User: The target is a 3'-5' exonuclease domain-containing protein from Solanaceae: MVLQISIVNLKKENRRREKDFKYNESRWIYDPYNVYVDEHRILTVVTGNYKTVAKWIKEVQNTAPNSKHGFIFVTICVERDPDMSGQHWEIKDSEDYPYDLLQVCTGSHCLLYRLPFPKYDDDPIPKAMKDFFADPKVMVIGMKMRRIMHRLDADFDIKFTNPVDINILAELGLQRHDLDLRHYDLNRLSMTVLGKYWDVIRPEKPIAWFPREARWWRDPMNPEKIKYATVDPYLCFMVSSKILDGMDDTWYPEDFDDFLDKKKKKKSKSKNKRKKKF

The starting minibinder has 71 residues: SVLDIARKFGMNIKIVFLLNARGIPYSDIIEFLEDERENRRNGRPSDSSRSSRKVREARRVFREVLRDLRS

Backbone model:
């Protein structure tokens, strides 16, 4: 039993008015999808347009997930298009070239941001996104975060104030010292945290991002790729949400709270009776 | 980082994160937590008037965070 993944193009009624924008045509057009992970519906926006990205960030800030914890957390993933590795011809002998996709998820909202090519595109990374990731009230969670942070900073000047590695978060939050959580891949981490049916069957071969390499700026991204590019940060979000929700709000012993208040009359039977729940 | 502090002091990462999100620098969070561990090890009250101004501010915000998380 595995997760059932499907996609619906929200497309043609809302066809972006591509003809209406021919005076100010952007190479990175806004494309909306519903991605379903079983019964869960995720609104996925695929875009390379920096103004659309800024708008998406503002909508997240206004509507979504800061309602219960006093902070926003988002999950991120990054990808390199294997077909584009040869397009980075200045660095074709290097295996360390810029990411081509930044995936951001919070709740039931996902952004697939097709990152600009540093040499070809003059569109900036939007200030709203840079400010969002640098906001100390925003926790940014991802797998292998140290690597992601390094490359995004080096190639795009994107900095994170409160980055969190999801495997280390799981190690701290689950307190399962019998599990090698640091080395779990996303599927295994999802099944461990969310349950054994939270498994995704993934293709063995890379999914081509575009039907043809000749028209990247106009051709829509392959829906099959959009499905998995959405699922990955979504699983990270669900895993992170479960871990964060399950953490004890009073990690210090109750006598520590009394210690801080000083006037609380607390009768502790033993100073070392409480086990830490880390 | 948030993770490093949470791991070192055995704290809920949400608490460390919320201290920083409310304007307490990580260095002040560490100083506060070290002072609290020292006071607890020695049986001293946490509101010692000998604490630095930065530690007292961090403690005040910590109480706010705990109160808000319980509600």
């Amino acid at each position: 039993m595995v997760l059932q993944i499907s996609i619906v193009n929200l497309k043609k009624e809302n066809r972006r008015r591509e003809k209406d924008f021919k005076y100010n045509e952007s190479r990175w057009i806004y494309d909306p999808y519903n991605v379903y992970v079983d019964e869960h519906r995720i609104l996925t926006v695929v875009t390379g347009n920096y103004k659309t990205v800024a708008k998406w960030i503002k909508e997240v800030q206004n509507t979504a997930p800061n309602s219960k914890h006093g902070f926003i957390f988002v999950t991120i993933c990054v990808e390199r298009d294997p077909d584009m590795s040869g397009q980075h011809w200045e660095i074709k002998d290097s295996e360390d070239y810029p990411y081509d996709l930044l995936q951001v998820c919070t709740g039931s909202h996902c952004l697939l941001y097709r990152l600009p090519f540093p040499k070809y595109d003059d569109d900036p990374i939007p200030k709203a996104m840079k400010d969002f990731f640098a906001d100390p009230k925003v926790m940014v969670i991802g797998m292998k975060m140290r690597r992601i942070m390094h490359r995004l900073d080096a190639d795009f000047d994107i900095k994170f104030t409160n980055p969190v590695d999801i495997n280390i978060l799981a190690e701290l939050g689950l307190q399962r010292h019998d599990l090698d959580l640091r080395h779990y891949d996303l599927n295994r981490l999802s099944m461990t945290v969310l349950g054994k049916y939270w498994d995704v069957i993934r293709p063995e071969k890379p999914i081509a991002w575009f039907p043809r390499e000749a028209r990247w700026w106009r051709d829509p991204m392959n829906p099959e790729k959009i499905k998995y590019a959405t699922v990955d940060p979504y699983l990270c979000f669900m895993v992170s949400s479960k871990i964060l929700d399950g953490m004890d709000d009073t990690w210090y012993p109750e006598d520590f709270d009394d210690f801080l208040d000083k006037k609380k009359k607390k009768k502790s039977k033993s100073k070392n009776k409480r086990k830490k729940k880390f | 980082s948030v993770l490093d502090i949470a791991r070192k002091f055995g704290m809920n990462i949400k608490i460390v994160f919320l201290l920083n999100a409310r304007g307490i620098p990580y260095s002040d969070i560490i100083e506060f937590l070290e002072d609290e561990r020292e006071n607890r090890r020695n049986g001293r009250p946490s509101d010692s008037s000998r604490s630095s101004r930065k530690v007292r501010e961090a403690r005040r915000v910590f109480r706010e965070v705990l109160r808000d998380l319980r509600s």

Where does it sit?

Reply: Its first two helices cover a largely hydrophobic target patch including Phe71, Val164, Ile168 and Met247, beside polar Asn162. Its other helices reach the target's Phe256. Every structure and outcome here is computed, with nothing measured.

User: What do L18P and Y26F do?

Reply: The binder's Leu18, in helix 2, rests on target Phe71, while Tyr26, in helix 3, hydrogen-bonds to target Asn162. The variant ranks far lower, with no reliable pose. Proline may disrupt the helix, and phenylalanine lacks the bonding hydroxyl.

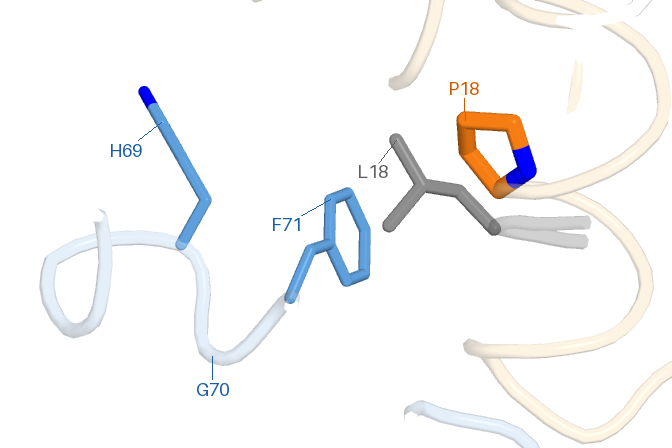
L18P near target His69 and Phe71, with the old side chain gray, the new one orange and target residues blue. In every panel, a dashed line is a polar contact in that particular model; the discussion ignores those that don't recur across predictions.

User: And L3Q?

Reply: Leu3, in binder helix 1, lies against target Val164, Asp165 and Ile168. The predicted effect is positive, so this becomes the working design. Gln3 still touches Ile168 and hydrogen-bonds to Asp165's backbone, suggesting this spot rewards a polar tip.

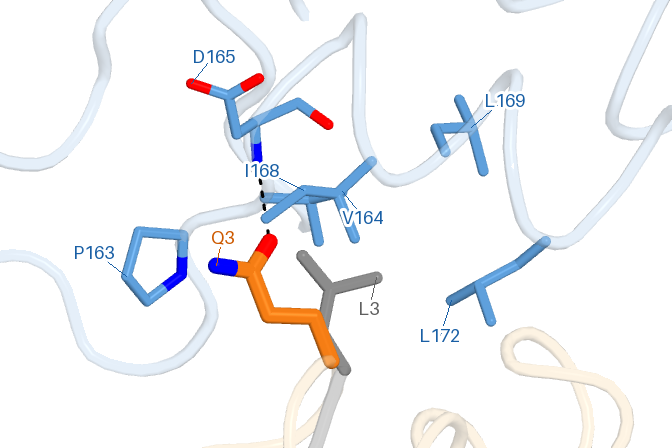
L3Q beside target Val164, Asp165 and Ile168.

User: How about I15E, A21F and R63G?

Reply: The binder's Ile15, Ala21 and Arg63 touch target Trp251, Lys137 and Leu260, respectively. Together the changes rank much lower, and no dependable pose emerges. Charge against an aromatic ring, crowding, or a glycine-loosened helix could each contribute.

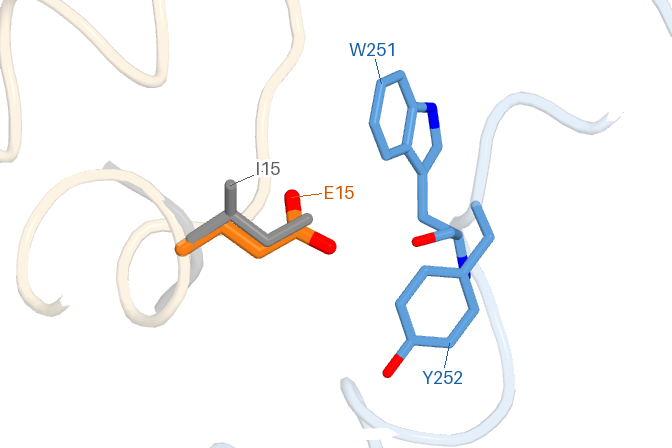
I15E overlaid on the earlier pose, near target Trp251 and Tyr252.

User: What happens with N20L and R70K?

Reply: Binder Asn20, in helix 2, hydrogen-bonds to target Asn162; Arg70 has no steady partner. The predicted effect is strongly negative. The binder shifts, Lys70 meets target Thr250, and Leu20 only grazes Asn162. Losing that hydrogen bond is a plausible cause.

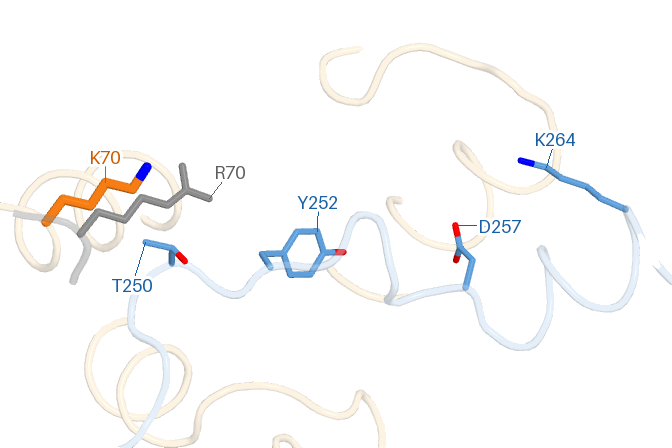
R70K near target Thr250, Tyr252 and Asp257.

User: Take N12S, L18F and E57K.

Reply: The binder's loop residue Asn12 bonds to target Met247's backbone and touches Trp251. Leu18 contacts target Phe71, and Glu57 has no lasting contact. This variant ranks lower. In a shifted pose, Phe18 adds target His69 and Lys57 stays free. Ser12 hardly reaches the target, perhaps being too short.

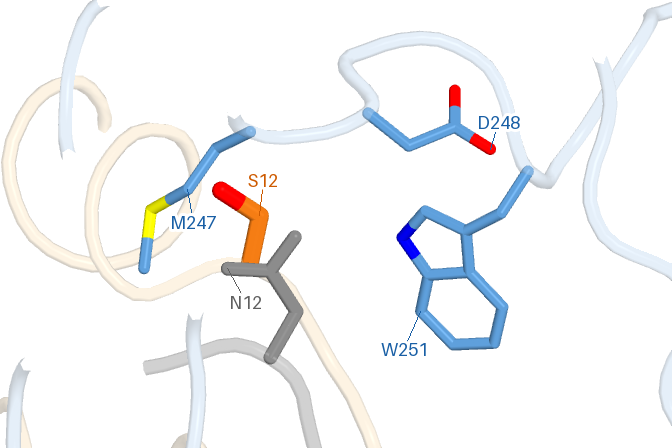
N12S beside target Met247, Asp248 and Trp251.

User: What about N20T with L66K?

Reply: Binder Asn20 bonds to target Asn162, and Leu66, in helix 4, leans on target Tyr252. The pair ranks far lower. Yet Thr20 keeps the bond, and Lys66 adds salt bridges to target Asp255 and Asp257. The pose moves and binder Asn12 loses its backbone bond, but the contacts don't readily explain so large a drop.

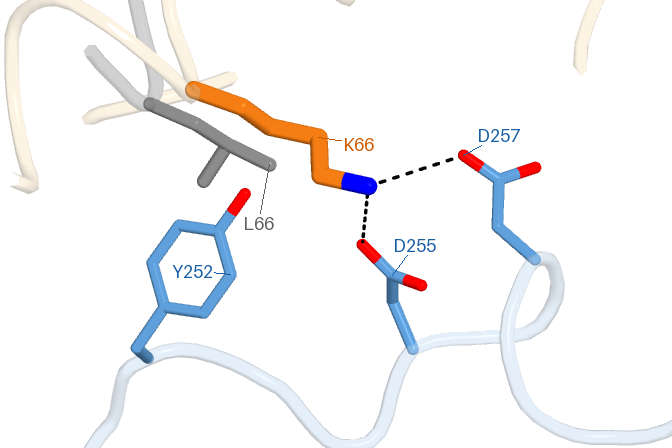
L66K with target Tyr252, Asp255 and Asp257.

User: And R7L, R22F and R40Y?

Reply: Binder Arg7, in helix 1, pairs with target Glu171 and touches Leu172, though near the like-charged Arg182. Arg22 has no steady contact, and Arg40 skims target Pro253 and Asp255. The predicted effect is negative. The pose shifts, Leu7 meets target Ile168 and Leu172, and neither new ring finds a firm partner. The lost salt bridge may matter.

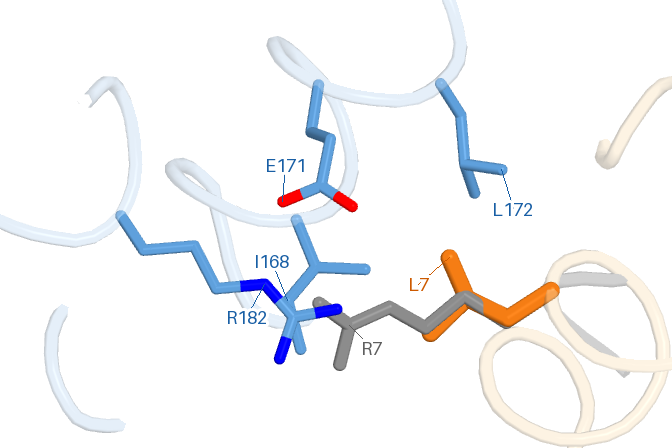
R7L near target Ile168, Glu171, Leu172 and Arg182, with the old binder overlaid on the new pose.

User: How do Y26H and L66I fare?

Reply: Binder Tyr26 bonds to target Asn162 and Thr161's backbone; Leu66 touches target Tyr252. The variant ranks higher and becomes the working design. His26 keeps the Asn162 bond, while Ile66 loses steady contact. The binder resettles, bringing its Phe62 onto target Tyr252 and Leu69 onto Asp249. That seating may help, though neither change can be credited alone.

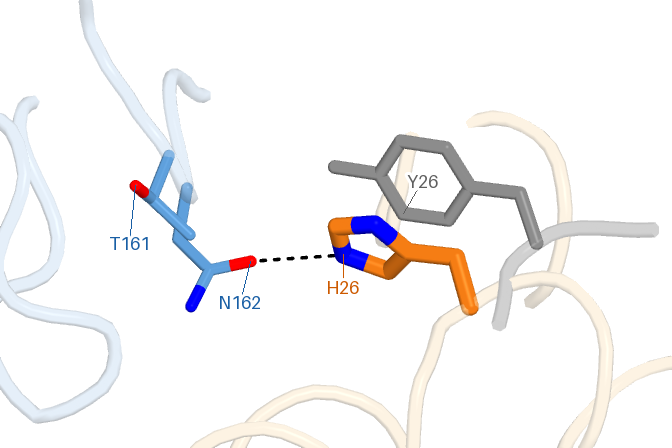
Y26H beside target Thr161 and Asn162.

User: What about H26Y with L69K?

Reply: Binder His26 bonds to target Asn162, and Leu69, in helix 4, touches target Asp249. This combination ranks lower. The pose shifts, Tyr26 regains the bond to target Thr161, and Lys69 pairs with target Asp248. Histidine may fit better, although the added polar contacts leave the decline unexplained.

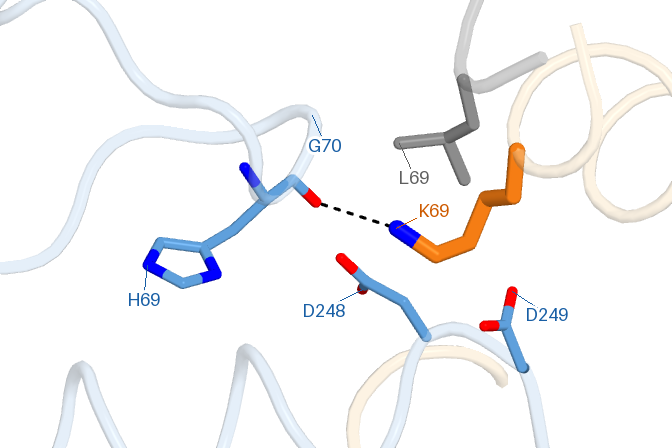
L69K near target Asp248 and Asp249.

User: And F17Y with L69Y?

Reply: Binder Phe17, in helix 2, nestles among target Phe71, Lys137, Val138, Met139 and Asn162; Leu69 touches target Asp249. The predicted effect is sharply negative, leaving the placement uncertain. Phe17's largely nonpolar pocket may not accept a hydroxyl, though Tyr69 could contribute.

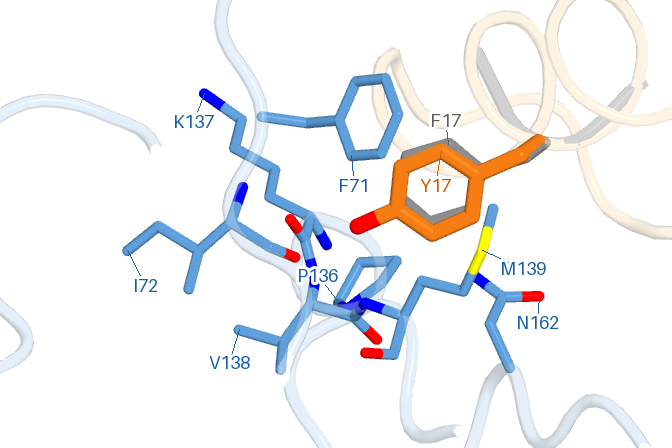
F17Y overlaid on the earlier pose, among target Phe71, Lys137, Val138, Met139 and Asn162.

User: What does I13A do?

Reply: Ile13, in binder helix 2, sits against target Val164, Leu172 and Met247. Alanine ranks far lower, with no trustworthy pose. It probably leaves this hydrophobic hollow unfilled.

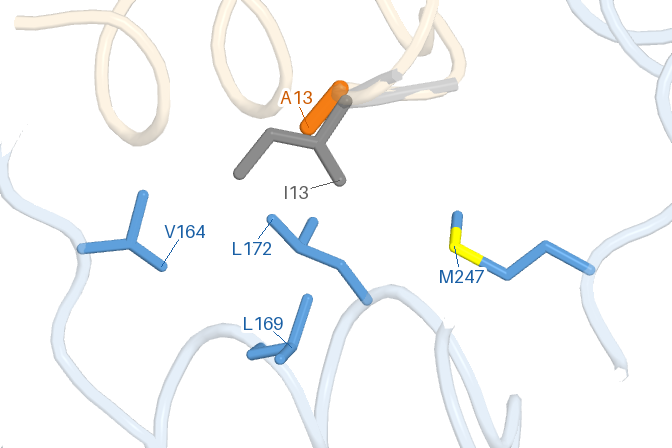
I13A overlaid on the earlier pose, near target Val164, Leu172 and Met247.

User: How about N20Y and A21V?

Reply: Binder Asn20 bonds to target Asn162, and Ala21 touches target Lys137. Their replacement has a large negative predicted effect. Val21 still meets Lys137, and Tyr20 lies against target Thr161 and Asn162, but neither it nor binder His26 now bonds to Asn162. Extra bulk may disrupt this polar cluster.

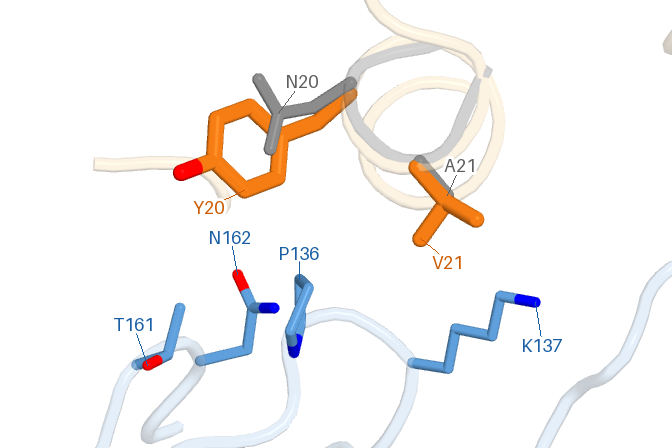
N20Y and A21V near target Lys137, Thr161 and Asn162, with the old binder overlaid on the new pose.

User: Consider S1M, K14V and S49P.

Reply: The binder's loop residues Ser1 and Ser49 lack steady contacts. Lys14, in helix 2, bonds to target His69 and Leu244's backbone, touches Met247 and pairs with Asp249. The variant ranks higher, making it the working design. In the shifted pose, Val14 touches only His69 and Pro49 stays free. Met1 reaches target Arg146, Met149 and Pro163, while binder Asp4 pairs with Arg146. This new foothold may outweigh the lysine's lost contacts.

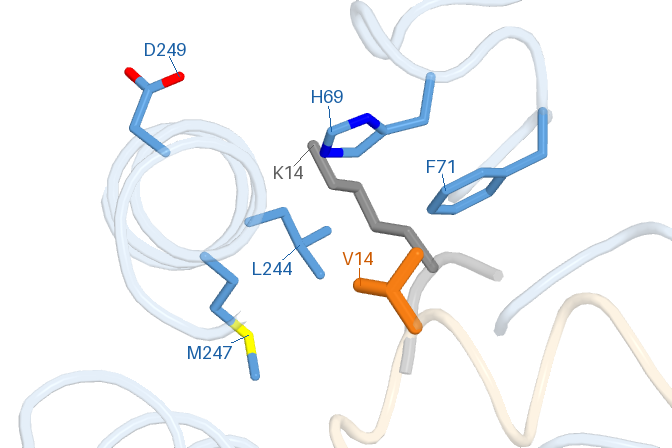
K14V near target His69, Leu244, Met247 and Asp249.

User: And L69R?

Reply: Binder Leu69 now only brushes target His69. The ranking is essentially unchanged, so leucine stays. Arg69 bonds to target Met247's backbone, but a bond at this edge may barely repay the loss of water contacts.

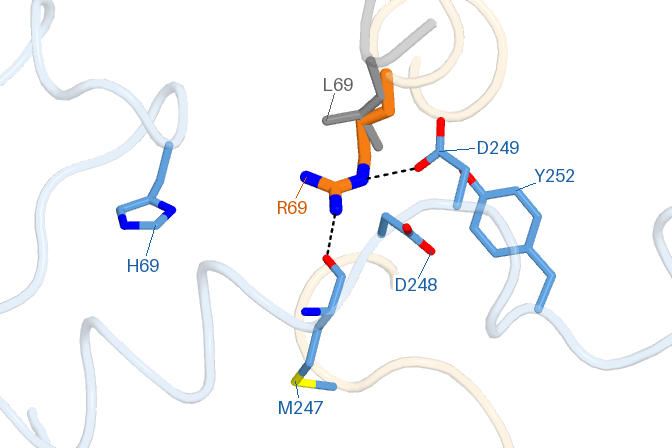
L69R near target His69 and Met247.

User: What about N20R, A21L and L69A?

Reply: Binder Asn20 bonds to target Asn162, Ala21 touches Lys137, and Leu69 grazes His69. The trio ranks much lower. Leu21 retains Lys137 and Ala69 meets target Trp251, but Arg20 finds no steady partner and binder His26 loses its bond. Leaving Asn162 without either partner is a likely cost.

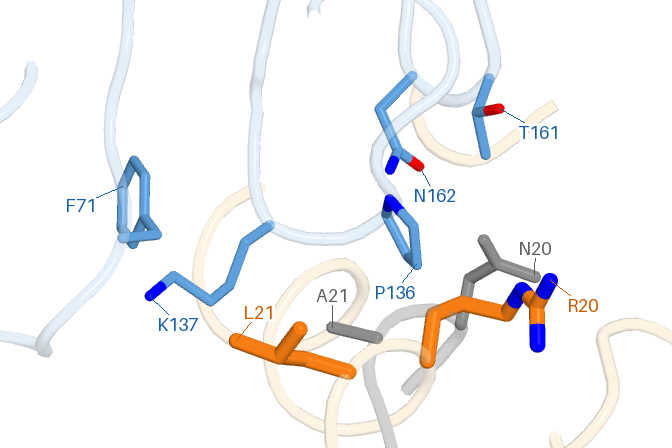
A21L and N20R near target Lys137, Thr161 and Asn162.

User: Which design comes out best, and what does this target want?

Reply: The best carries S1M, L3Q, K14V, Y26H, S49P and L66I, and ranks far higher than the start: MVQDIARKFGMNIVIVFLLNARGIPHSDIIEFLEDERENRRNGRPSDSPRSSRKVREARRVFREVIRDLRS

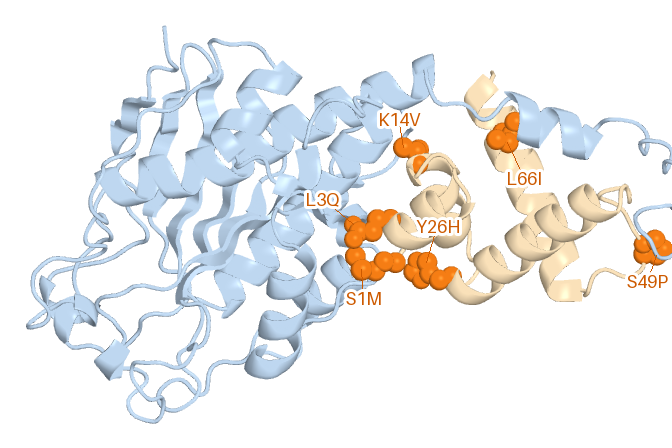
The final complex, with the target pale blue, the binder pale orange and side chains differing from the start as orange spheres.

The predictions favor hydrophobic anchors on binder helix 2: Ile13 against target Val164, Leu172 and Met247, and probably Phe17 beside target Phe71 and Met139. They also favor binder Gln3 bonding to target Asp165's backbone.

Evidence from combined changes is less certain. It supports binder Asn20 and His26 as hydrogen-bond partners for target Asn162, a small Ala21 beside target Lys137, and Arg7 opposite target Glu171. Binder Met1 extends the interface to target Met149, while Phe32, Leu33 and Phe62 offer nonpolar cover for target Phe256.

The predictions argue against shrinking binder Ile13 and, more tentatively, against replacing Asn20, enlarging Ala21 or putting proline in helix 2. Extra salt bridges from helix 4 to the target's aspartates bring no evident gain.